Reshaping a minibinder against a helix-turn-helix regulator

The target was a helix-turn-helix transcriptional regulator from Lachnospiraceae, possibly a single domain of the full protein.

Target sequence: MDETYVNERIKQICAEKGWSNYRLAKECGIPSSTVHNILHKVSAPSFVSLLKICNGLGITMAQFFAEDGDAVDLTGEQREVLDLYNDLSVHEREIAVAYMRGLAARKG

The site was a largely helical surface combining hydrophobic side chains with polar and charged ones. A 94-residue minibinder met it mainly through its first and fifth helices.

Starting design: LKRLLVRFMNKYQRVLIKVLVNGEPVTEAELRQAREDREALARAVARSSMSERDIRDVVEGMEAMVAILEDPARADDDELAGRIIRYGRVLPRL

A model of the two together, with the target as the first chain:
Amino acid sequence: MDETYVNERIKQICAEKGWSNYRLAKECGIPSSTVHNILHKVSAPSFVSLLKICNGLGITMAQFFAEDGDAVDLTGEQREVLDLYNDLSVHEREIAVAYMRGLAARKG
Amino acid sequence: LKRLLVRFMNKYQRVLIKVLVNGEPVTEAELRQAREDREALARAVARSSMSERDIRDVVEGMEAMVAILEDPARADDDELAGRIIRYGRVLPRL
């Protein structure tokens, strides 16, 4: 098992986004020293740091662990919505879409 | 089966972010549902064609996520974090 897998994956995603260490710290709400330690493989990130990083990057942990390197067309939040939708019955899906339409119309 | 395990991770990641990042409490309904979902999936993976090691990694990872929901202070436990990472690393191989 690659003990630095999580660190390498974070570094890879930041490179794909063109994010600096500063941008990663800012978007994820983690200290710059923590970012430095992660990106220089000083230590594995804590679970809370991993959650904050996935949240700031806009991906789910399941997307984070997808090693095939596929370009993800959807953000993590968008994928989570699809996963929730897929768990719903046909009737529940209709309710959920109607609710989202109502929210979207309010912002109109 | 893969889809269900991905759904579990995504669903409870969202709850964990709410609790650990946003400081909101876990509800009793959320915790009860997490325990039920974990138990159902543990039975499903036990009957699957997955390797014994992959089954263990998935079950232990789900248990770790629920344990943190039960006691959020345990989010600092590197052993629980490791269990969750191993669970996540099984998913793309299924």
């Amino acid at each position: 098992m690659d003990e630095t897998y999580v660190n390498e994956r974070i570094k890879q995603i930041c490179a794909e986004k063109g994010w600096s260490n500063y941008r990663l710290a800012k978007e994820c709400g983690i200290p710059s020293s923590t970012v430095h330690n992660i990106l220089h493989k000083v230590s594995a990130p804590s679970f809370v740091s991993l959650l904050k990083i996935c949240n700031g990057l806009g991906i789910t942990m399941a997307q984070f662990f997808a090693e095939d390197g596929d370009a993800v067309d959807l953000t993590g939040e968008q994928r989570e919505v699809l996963d929730l939708y897929n768990d719903l019955s046909v009737h529940e899906r209709e309710i959920a879409v109607a609710y989202m339409r109502g929210l979207a119309a309010r912002k109109g | 089966l893969k889809r269900l395990l991905v759904r579990f991770m995504n669903k409870y990641q969202r709850v964990l972010i709410k609790v650990l990042v946003n400081g909101e409490p876990v509800t009793e309904a959320e915790l009860r549902q997490a325990r039920e979902d974990r138990e159902a999936l543990a039975r499903a993976v036990a009957r699957s064609s997955m390797s014994e090691r992959d089954i263990r990694d998935v079950v232990e990872g789900m248990e770790a996520m629920v344990a943190i929901l039960e006691d959020p202070a345990r989010a600092d436990d590197d052993e629980l974090a490791g269990r969750i990472i191993r669970y996540g690393r099984v998913l793309p191989r299924l």

All structures and binding effects described here were computed, and none was measured. Each design was built on the best one so far, called the baseline, and compared with it. Three-letter names such as Phe47 refer to the target unless marked as the binder's, and every swap was in the binder.

1. The first design changed alanine 75 to tryptophan and arginine 86 to tyrosine. The alanine, in helix 4, grazed Phe47 and Val48, and the arginine, in helix 5, lay against Met1. The result was a predicted loss. No reliable pose emerged, so contacts could not explain it.

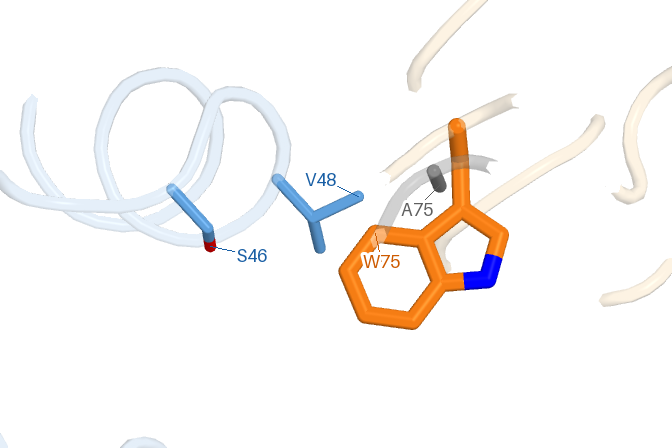
Alanine 75 to tryptophan beside Ser46 and Val48, with the old side chain gray, the new one orange and target residues blue. Throughout, dashed lines are the polar contacts of just the one model drawn; a bond that most other predictions lack is treated as absent in the text.

2. Isoleucine 17 to alanine was paired with alanine 81 to asparagine. The isoleucine packed from helix 1 against Leu51 and Asn55, while the alanine in helix 5 brushed Phe47. Together they gave a predicted loss. The new asparagine rested on Phe47, but position 17 now hardly reached Leu51, and the binder's Met9 and Ile68 lost Phe65 and Phe47, respectively. Shortening the isoleucine probably removed useful hydrophobic packing.

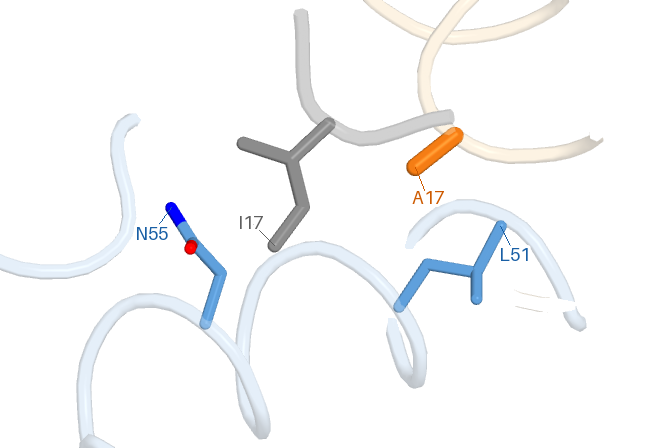
Isoleucine 17 to alanine, with Leu51 and Asn55.

3. Next came methionine 9 to arginine, isoleucine 17 to methionine and isoleucine 84 to tryptophan. Position 9 had touched Met61 and Phe65, position 17 Leu51 and Asn55, and position 84 Phe47. A large predicted loss followed, with no trustworthy pose. Charge on a nonpolar patch or an oversized ring could have been responsible, but the swaps could not be separated.

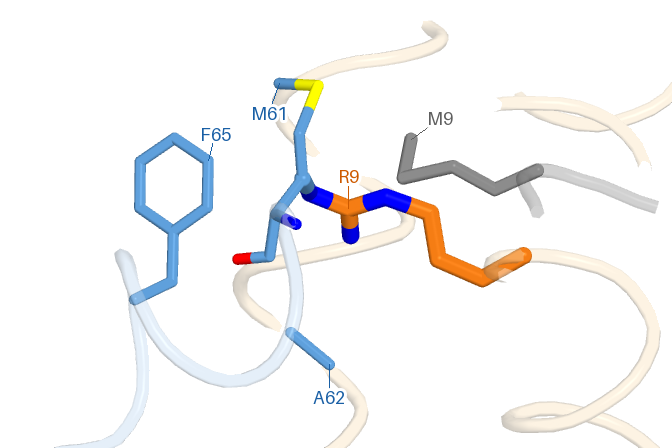
Methionine 9 to arginine, with Met61, Ala62 and Phe65.

4. This design combined arginine 7 to histidine, leucine 20 to aspartate and isoleucine 85 to valine. The arginine had no stable partner, the leucine covered Phe47 and Leu51, and the isoleucine met Val6 and Phe65. It came out as a predicted loss. The histidine stayed free, and the valine kept the old contacts and added Asp2. The aspartate traded its packing for a salt bridge to Lys52, which the binder's Val21 stopped touching. An exposed ion pair was probably poor compensation for hydrophobic cover.

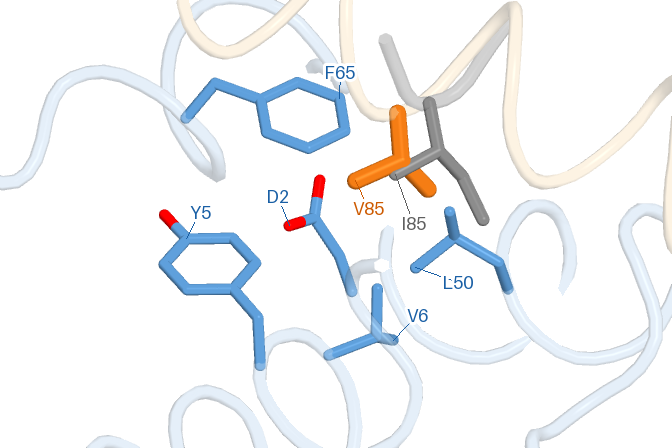
Isoleucine 85 to valine, with Asp2, Tyr5, Val6, Leu50 and Phe65.

5. Helix 5 received alanine 81 to leucine, at the edge of Phe47, and isoleucine 85 to arginine, over Val6 and Phe65. The pair brought a predicted loss. The leucine packed on Phe47, but the arginine held only Phe65. The binder's Met9 and Arg89 both left Phe65, although its Pro92 reached Ala66. A charged group likely suited this nonpolar patch poorly.

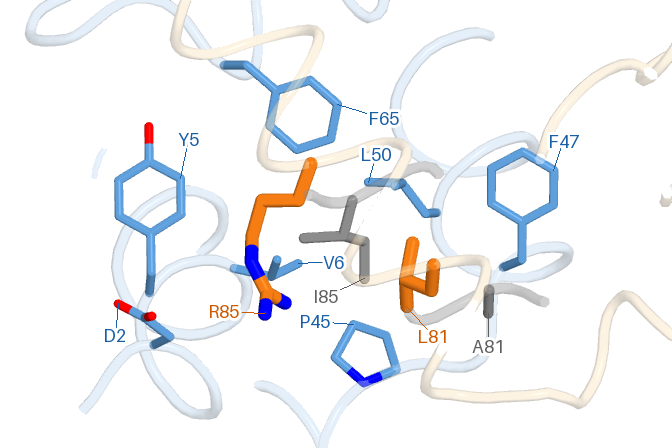
Isoleucine 85 to arginine and alanine 81 to leucine, with Asp2, Tyr5, Val6, Pro45, Phe47, Leu50 and Phe65.

6. Arginine 14 to methionine accompanied arginine 89 to glutamate. The first had no lasting contact, and the second lay along Tyr5 and Phe65. The outcome was a predicted loss. The methionine found no partner, the glutamate touched Met1 and Phe65 but not Tyr5, and the binder's Met9 slipped off Phe65. Negative charge near Asp2 and Glu67 was a plausible cause.

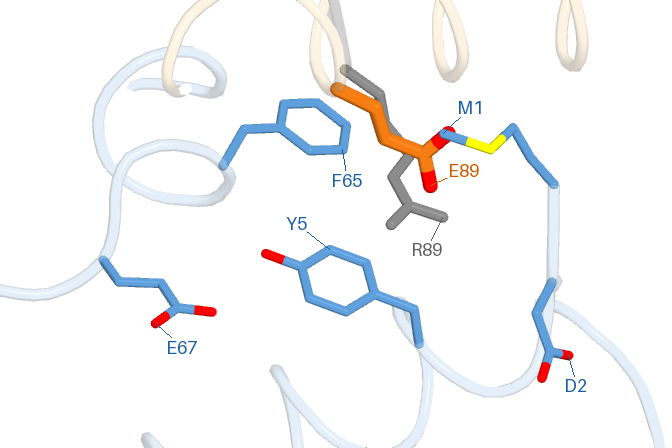
Arginine 89 to glutamate, with Met1, Asp2, Tyr5, Phe65 and Glu67.

7. Arginine 14 to lysine, at a position without steady contacts, was tried with isoleucine 85 to valine, against Val6 and Phe65. Predicted binding was essentially unchanged, and the starting design remained the baseline. The lysine stayed free and the valine kept both partners. This tolerance pointed to the aspartate as the likelier problem in design 4.

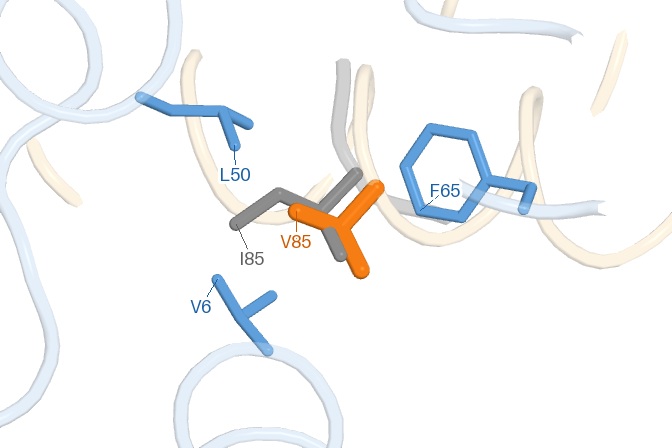
Isoleucine 85 to valine, with Val6, Leu50 and Phe65.

8. The swaps were glutamine 13 to glutamate and alanine 75 to lysine. The glutamine packed on Thr60 and Met61 and hydrogen-bonded to the Met61 backbone, while the alanine skimmed Phe47 and Val48. This was a predicted gain, and both swaps entered the baseline. The glutamate preserved the glutamine's contacts, and the lysine packed on Val48. Elsewhere, the binder's Met9 lost Phe65, its Leu20 lost Leu51, and its Asn10 lost a hydrogen bond to Thr60. The lysine's longer reach may have helped, but the contacts did not clearly explain the gain.

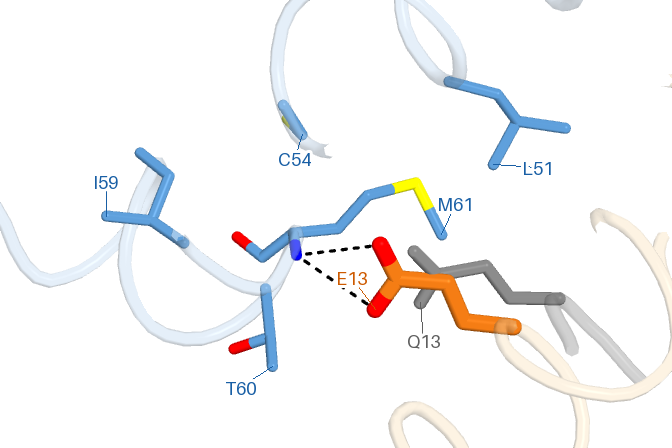
Glutamine 13 to glutamate, with Leu51, Cys54, Ile59, Thr60 and Met61.

9. Asparagine 10 to serine, against Thr60, was joined by isoleucine 85 to valine, over Val6 and Phe65. The prediction stayed about level, so neither was kept. The serine only brushed Thr60 and Ala62, the valine again held its partners, and the binder's Val6 and Leu91 picked up Ala62. The added packing may have offset the serine's shorter reach.

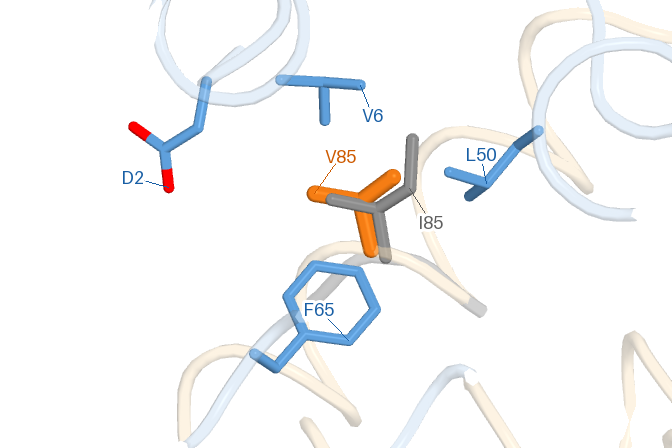
Isoleucine 85 to valine, with Asp2, Val6, Leu50 and Phe65.

10. Leucine 16 to methionine, isoleucine 85 to glutamate and glycine 88 to arginine were made together. The leucine rested on Phe47, the isoleucine on Val6 and Phe65, and the glycine just reached Phe65. The predicted loss was large, and the binder could not be placed with confidence. New charges around Phe65 were a reasonable suspect, echoing design 5, though no swap was isolated.

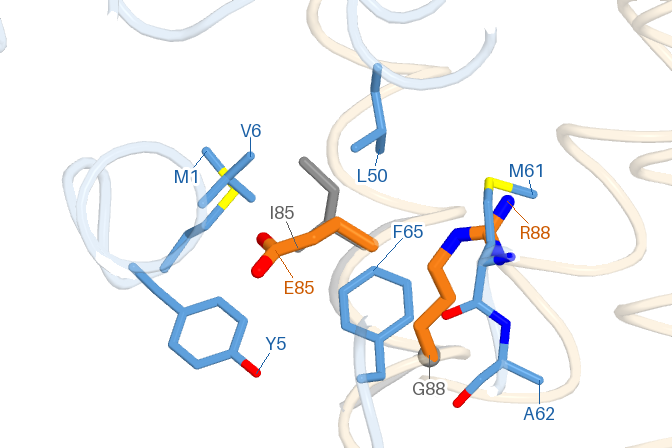
Isoleucine 85 to glutamate and glycine 88 to arginine, overlaid on the baseline pose, with Met1, Tyr5, Val6, Leu50, Met61, Ala62 and Phe65.

11. Alanine 81 to tyrosine and isoleucine 85 to tyrosine altered neighboring turns of helix 5, which touched Phe47 and the Val6–Phe65 patch, respectively. They produced a predicted gain and were both carried forward. The binder's Tyr81 spread over Met1, Ser46, Phe47 and Leu50 and hydrogen-bonded to the Pro45 backbone. Its Tyr85 covered Met1, Asp2, Tyr5, Val6 and Phe65. Its Arg89 switched its salt bridge from Asp2 to Glu67 and hydrogen-bonded to Tyr5, while its Asn10 regained the bond to Thr60. The rings apparently filled space that smaller side chains had left open, and the credit belonged to the pair.

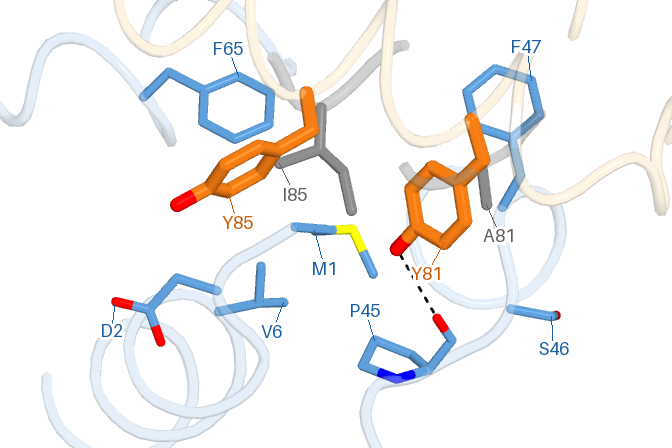
Isoleucine 85 to tyrosine and alanine 81 to tyrosine, with Met1, Asp2, Val6, Pro45, Ser46, Phe47 and Phe65.

12. The next swaps were arginine 3 to alanine and arginine 89 to alanine. The former arginine hydrogen-bonded to the Leu74 backbone, and the latter engaged Tyr5, Phe65 and Glu67. A large predicted loss resulted. Position 3 lost its contact, position 89 scarcely reached Phe65, and the binder's Tyr81 left Met1. A new salt bridge from its Arg7 to Asp73 did not compensate. Removing the packing and polar bonds at 89 probably mattered most.

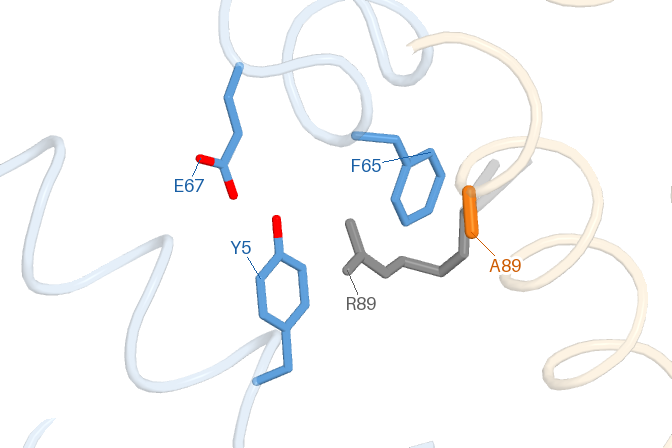
Arginine 89 to alanine, with Tyr5, Phe65 and Glu67.

13. Glutamate 13 to phenylalanine came with tyrosine 81 to arginine. The glutamate sat on Thr60 and Met61, and the tyrosine spanned Met1, Pro45, Ser46, Phe47 and Leu50. The design showed a predicted loss. The phenylalanine packed on Leu51, Cys54 and Met61, and the arginine kept Ser46 and Phe47 while forming a salt bridge to Glu3. Both positions gave up backbone hydrogen bonds, however, and the binder's Tyr85 left Met1 and Asp2. These changes likely outweighed the new contacts.

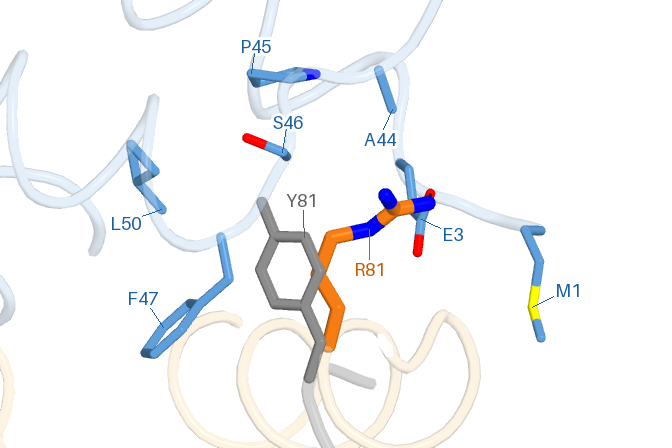
Tyrosine 81 to arginine, with Met1, Glu3, Ala44, Pro45, Ser46, Phe47 and Leu50.

14. In helix 1, valine 6 to alanine was combined with leucine 20 to phenylalanine. The valine touched Ala62 and Ala71, and the leucine Phe47 and Val48. Here the result was a predicted loss. The alanine retained only a faint touch on Ala62. The phenylalanine packed on Val48 and Leu51 but left Phe47, and the binder's Ile17 lost Leu51. The ring seemed to rearrange packing more than extend it, though the smaller alanine may also have contributed.

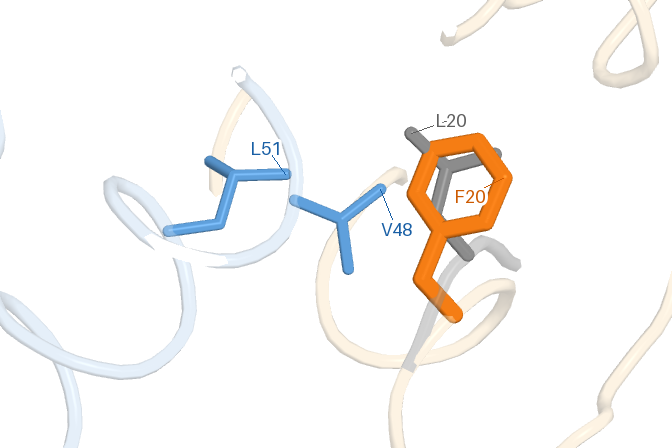
Leucine 20 to phenylalanine, with the baseline binder overlaid on the new pose, beside Val48 and Leu51.

15. This design made arginine 7 to lysine, isoleucine 84 to glutamate and proline 92 to leucine. The old residues lay against Asp73, Phe47 and Ala66, in that order. It suffered a large predicted loss and yielded no dependable pose. A carboxylate against Phe47 was the most obvious chemical mismatch, but there were no contacts to confirm that.

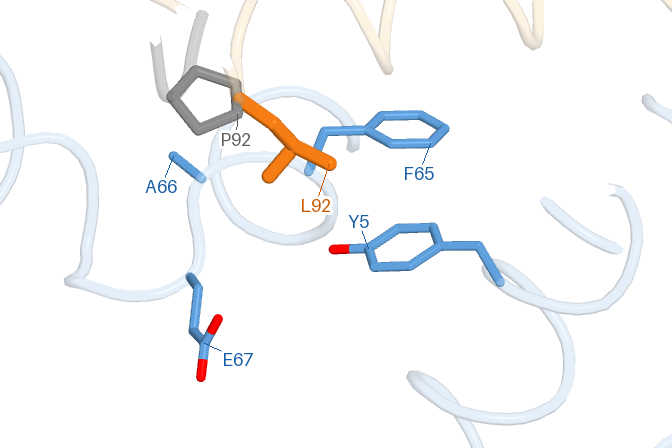
Proline 92 to leucine, with Tyr5, Phe65, Ala66 and Glu67.

16. Leucine 1 to proline, asparagine 22 to tyrosine and aspartate 57 to asparagine fell at the chain's start, in helix 1 and in helix 3. None of the old residues contacted the target consistently. The combination gave a predicted gain and became the baseline. Only the tyrosine reached the target, lightly brushing Asn55, so contacts offered little explanation. An effect on the binder's own fold or charge was possible.

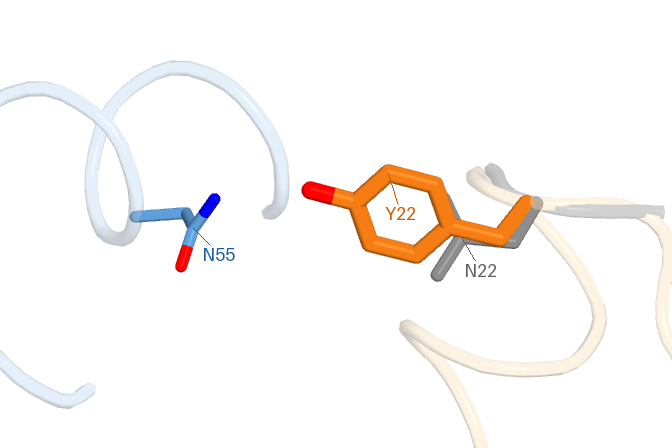
Asparagine 22 to tyrosine, with Asn55.

17. Isoleucine 68 to threonine was paired with tyrosine 81 to glutamine. The isoleucine reached Phe47 from helix 3, and the tyrosine touched Met1, Pro45, Ser46 and Phe47. The predicted loss was large. The threonine had no steady contact, while the glutamine touched only Phe47, also bonding to its backbone. The binder's Arg89 lost its bonds to Tyr5 and Glu67. Thinning the hydrophobic cover around Phe47 was the likely cause.

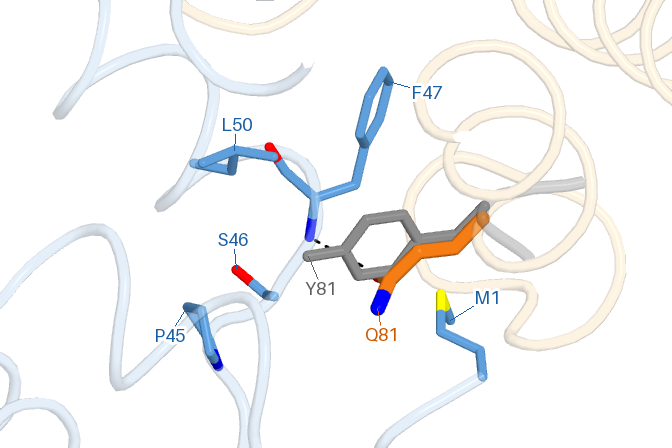
Tyrosine 81 to glutamine, with Met1, Pro45, Ser46, Phe47 and Leu50.

18. Glutamate 13 to glutamine and tyrosine 81 to alanine restored starting residues. The glutamate had engaged Thr60 and Met61, and the tyrosine Met1 and the stretch from Pro45 to Phe47. This led to a predicted loss. The glutamine kept the same contacts, but the alanine held only Phe47. The binder's Tyr85 left Met1 to hydrogen-bond with the backbone from Pro45 to Phe47, and its Arg89 lost the bond to Tyr5. One tyrosine seemed unable to do the work of both, although the charge change at 13 may have counted too.

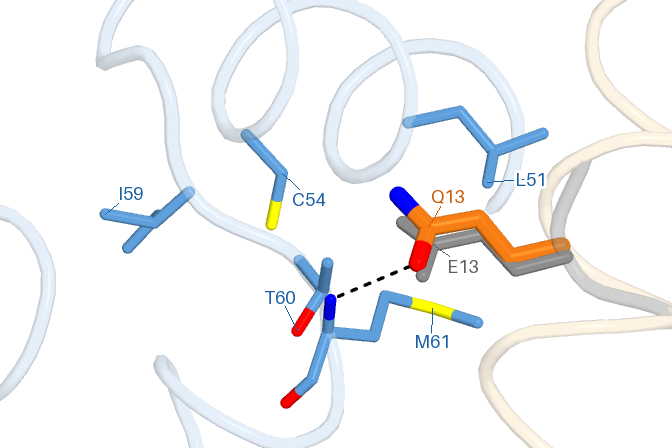
Glutamate 13 to glutamine, with Leu51, Cys54, Ile59, Thr60 and Met61.

19. Isoleucine 68 to glutamine, against Phe47, was made with arginine 89 to glutamate, against Tyr5, Phe65 and Glu67. A large predicted loss ensued, and the binder shifted on the target. The glutamine lost contact, the glutamate merely grazed Met1, and the binder's Arg7, Ile17 and Leu20 left Asp73, Leu51 and Phe47, respectively. Lost packing and repulsion from Glu67 probably acted together.

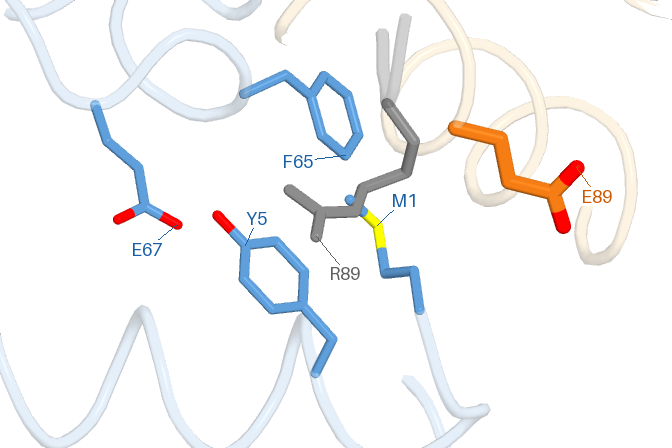
Arginine 89 to glutamate, with Met1, Tyr5, Phe65 and Glu67.

The best was design 16, which carried the swaps from designs 8 and 11 along with its own. It represented a large predicted gain over the start and had a confidently modelled interface.

Final design: PKRLLVRFMNKYERVLIKVLVYGEPVTEAELRQAREDREALARAVARSSMSERDIRNVVEGMEAMVAILEDPARKDDDELYGRIYRYGRVLPRL

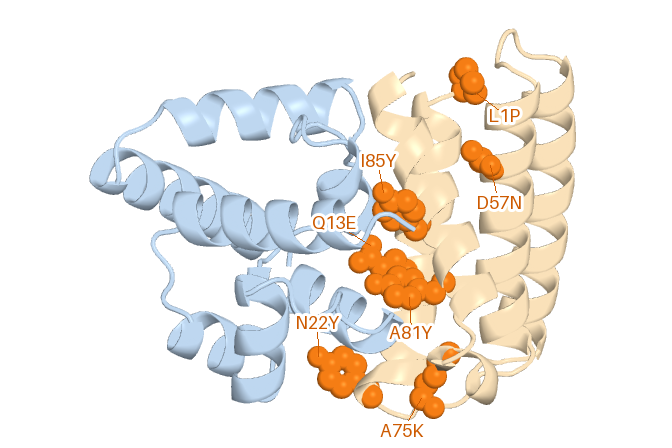
The final complex, with the target pale blue, the binder pale orange and side chains that differ from the start as orange spheres.

For this target, the predictions favored hydrophobic cover with well-placed polar bonds around it. Phe47 was best enclosed by the binder's Leu16, Leu20, Ile68 and Ile84, with its Ile17 on neighboring Leu51 and its Met9 on Met61. Tyrosines at 81 and 85 were favored as a pair, linking Phe47 and the Pro45 backbone to the target's N-terminus and Phe65. Position 89 suited arginine, which could both pack on aromatic rings and pair with Glu67. Position 13 suited a polar side chain able to bond to the Met61 backbone, with glutamate there favored alongside lysine at 75.

The predictions argued against charges at 9, 20, 84 or 85, polar residues at 68, shortening 17, and replacing the tyrosine at 81 or the arginine at 89. New salt bridges did not rescue designs that gave up packing, and added bulk did not always help. Because swaps always came in groups, these preferences were best supported where several designs agreed, as at positions 68, 81, 85 and 89.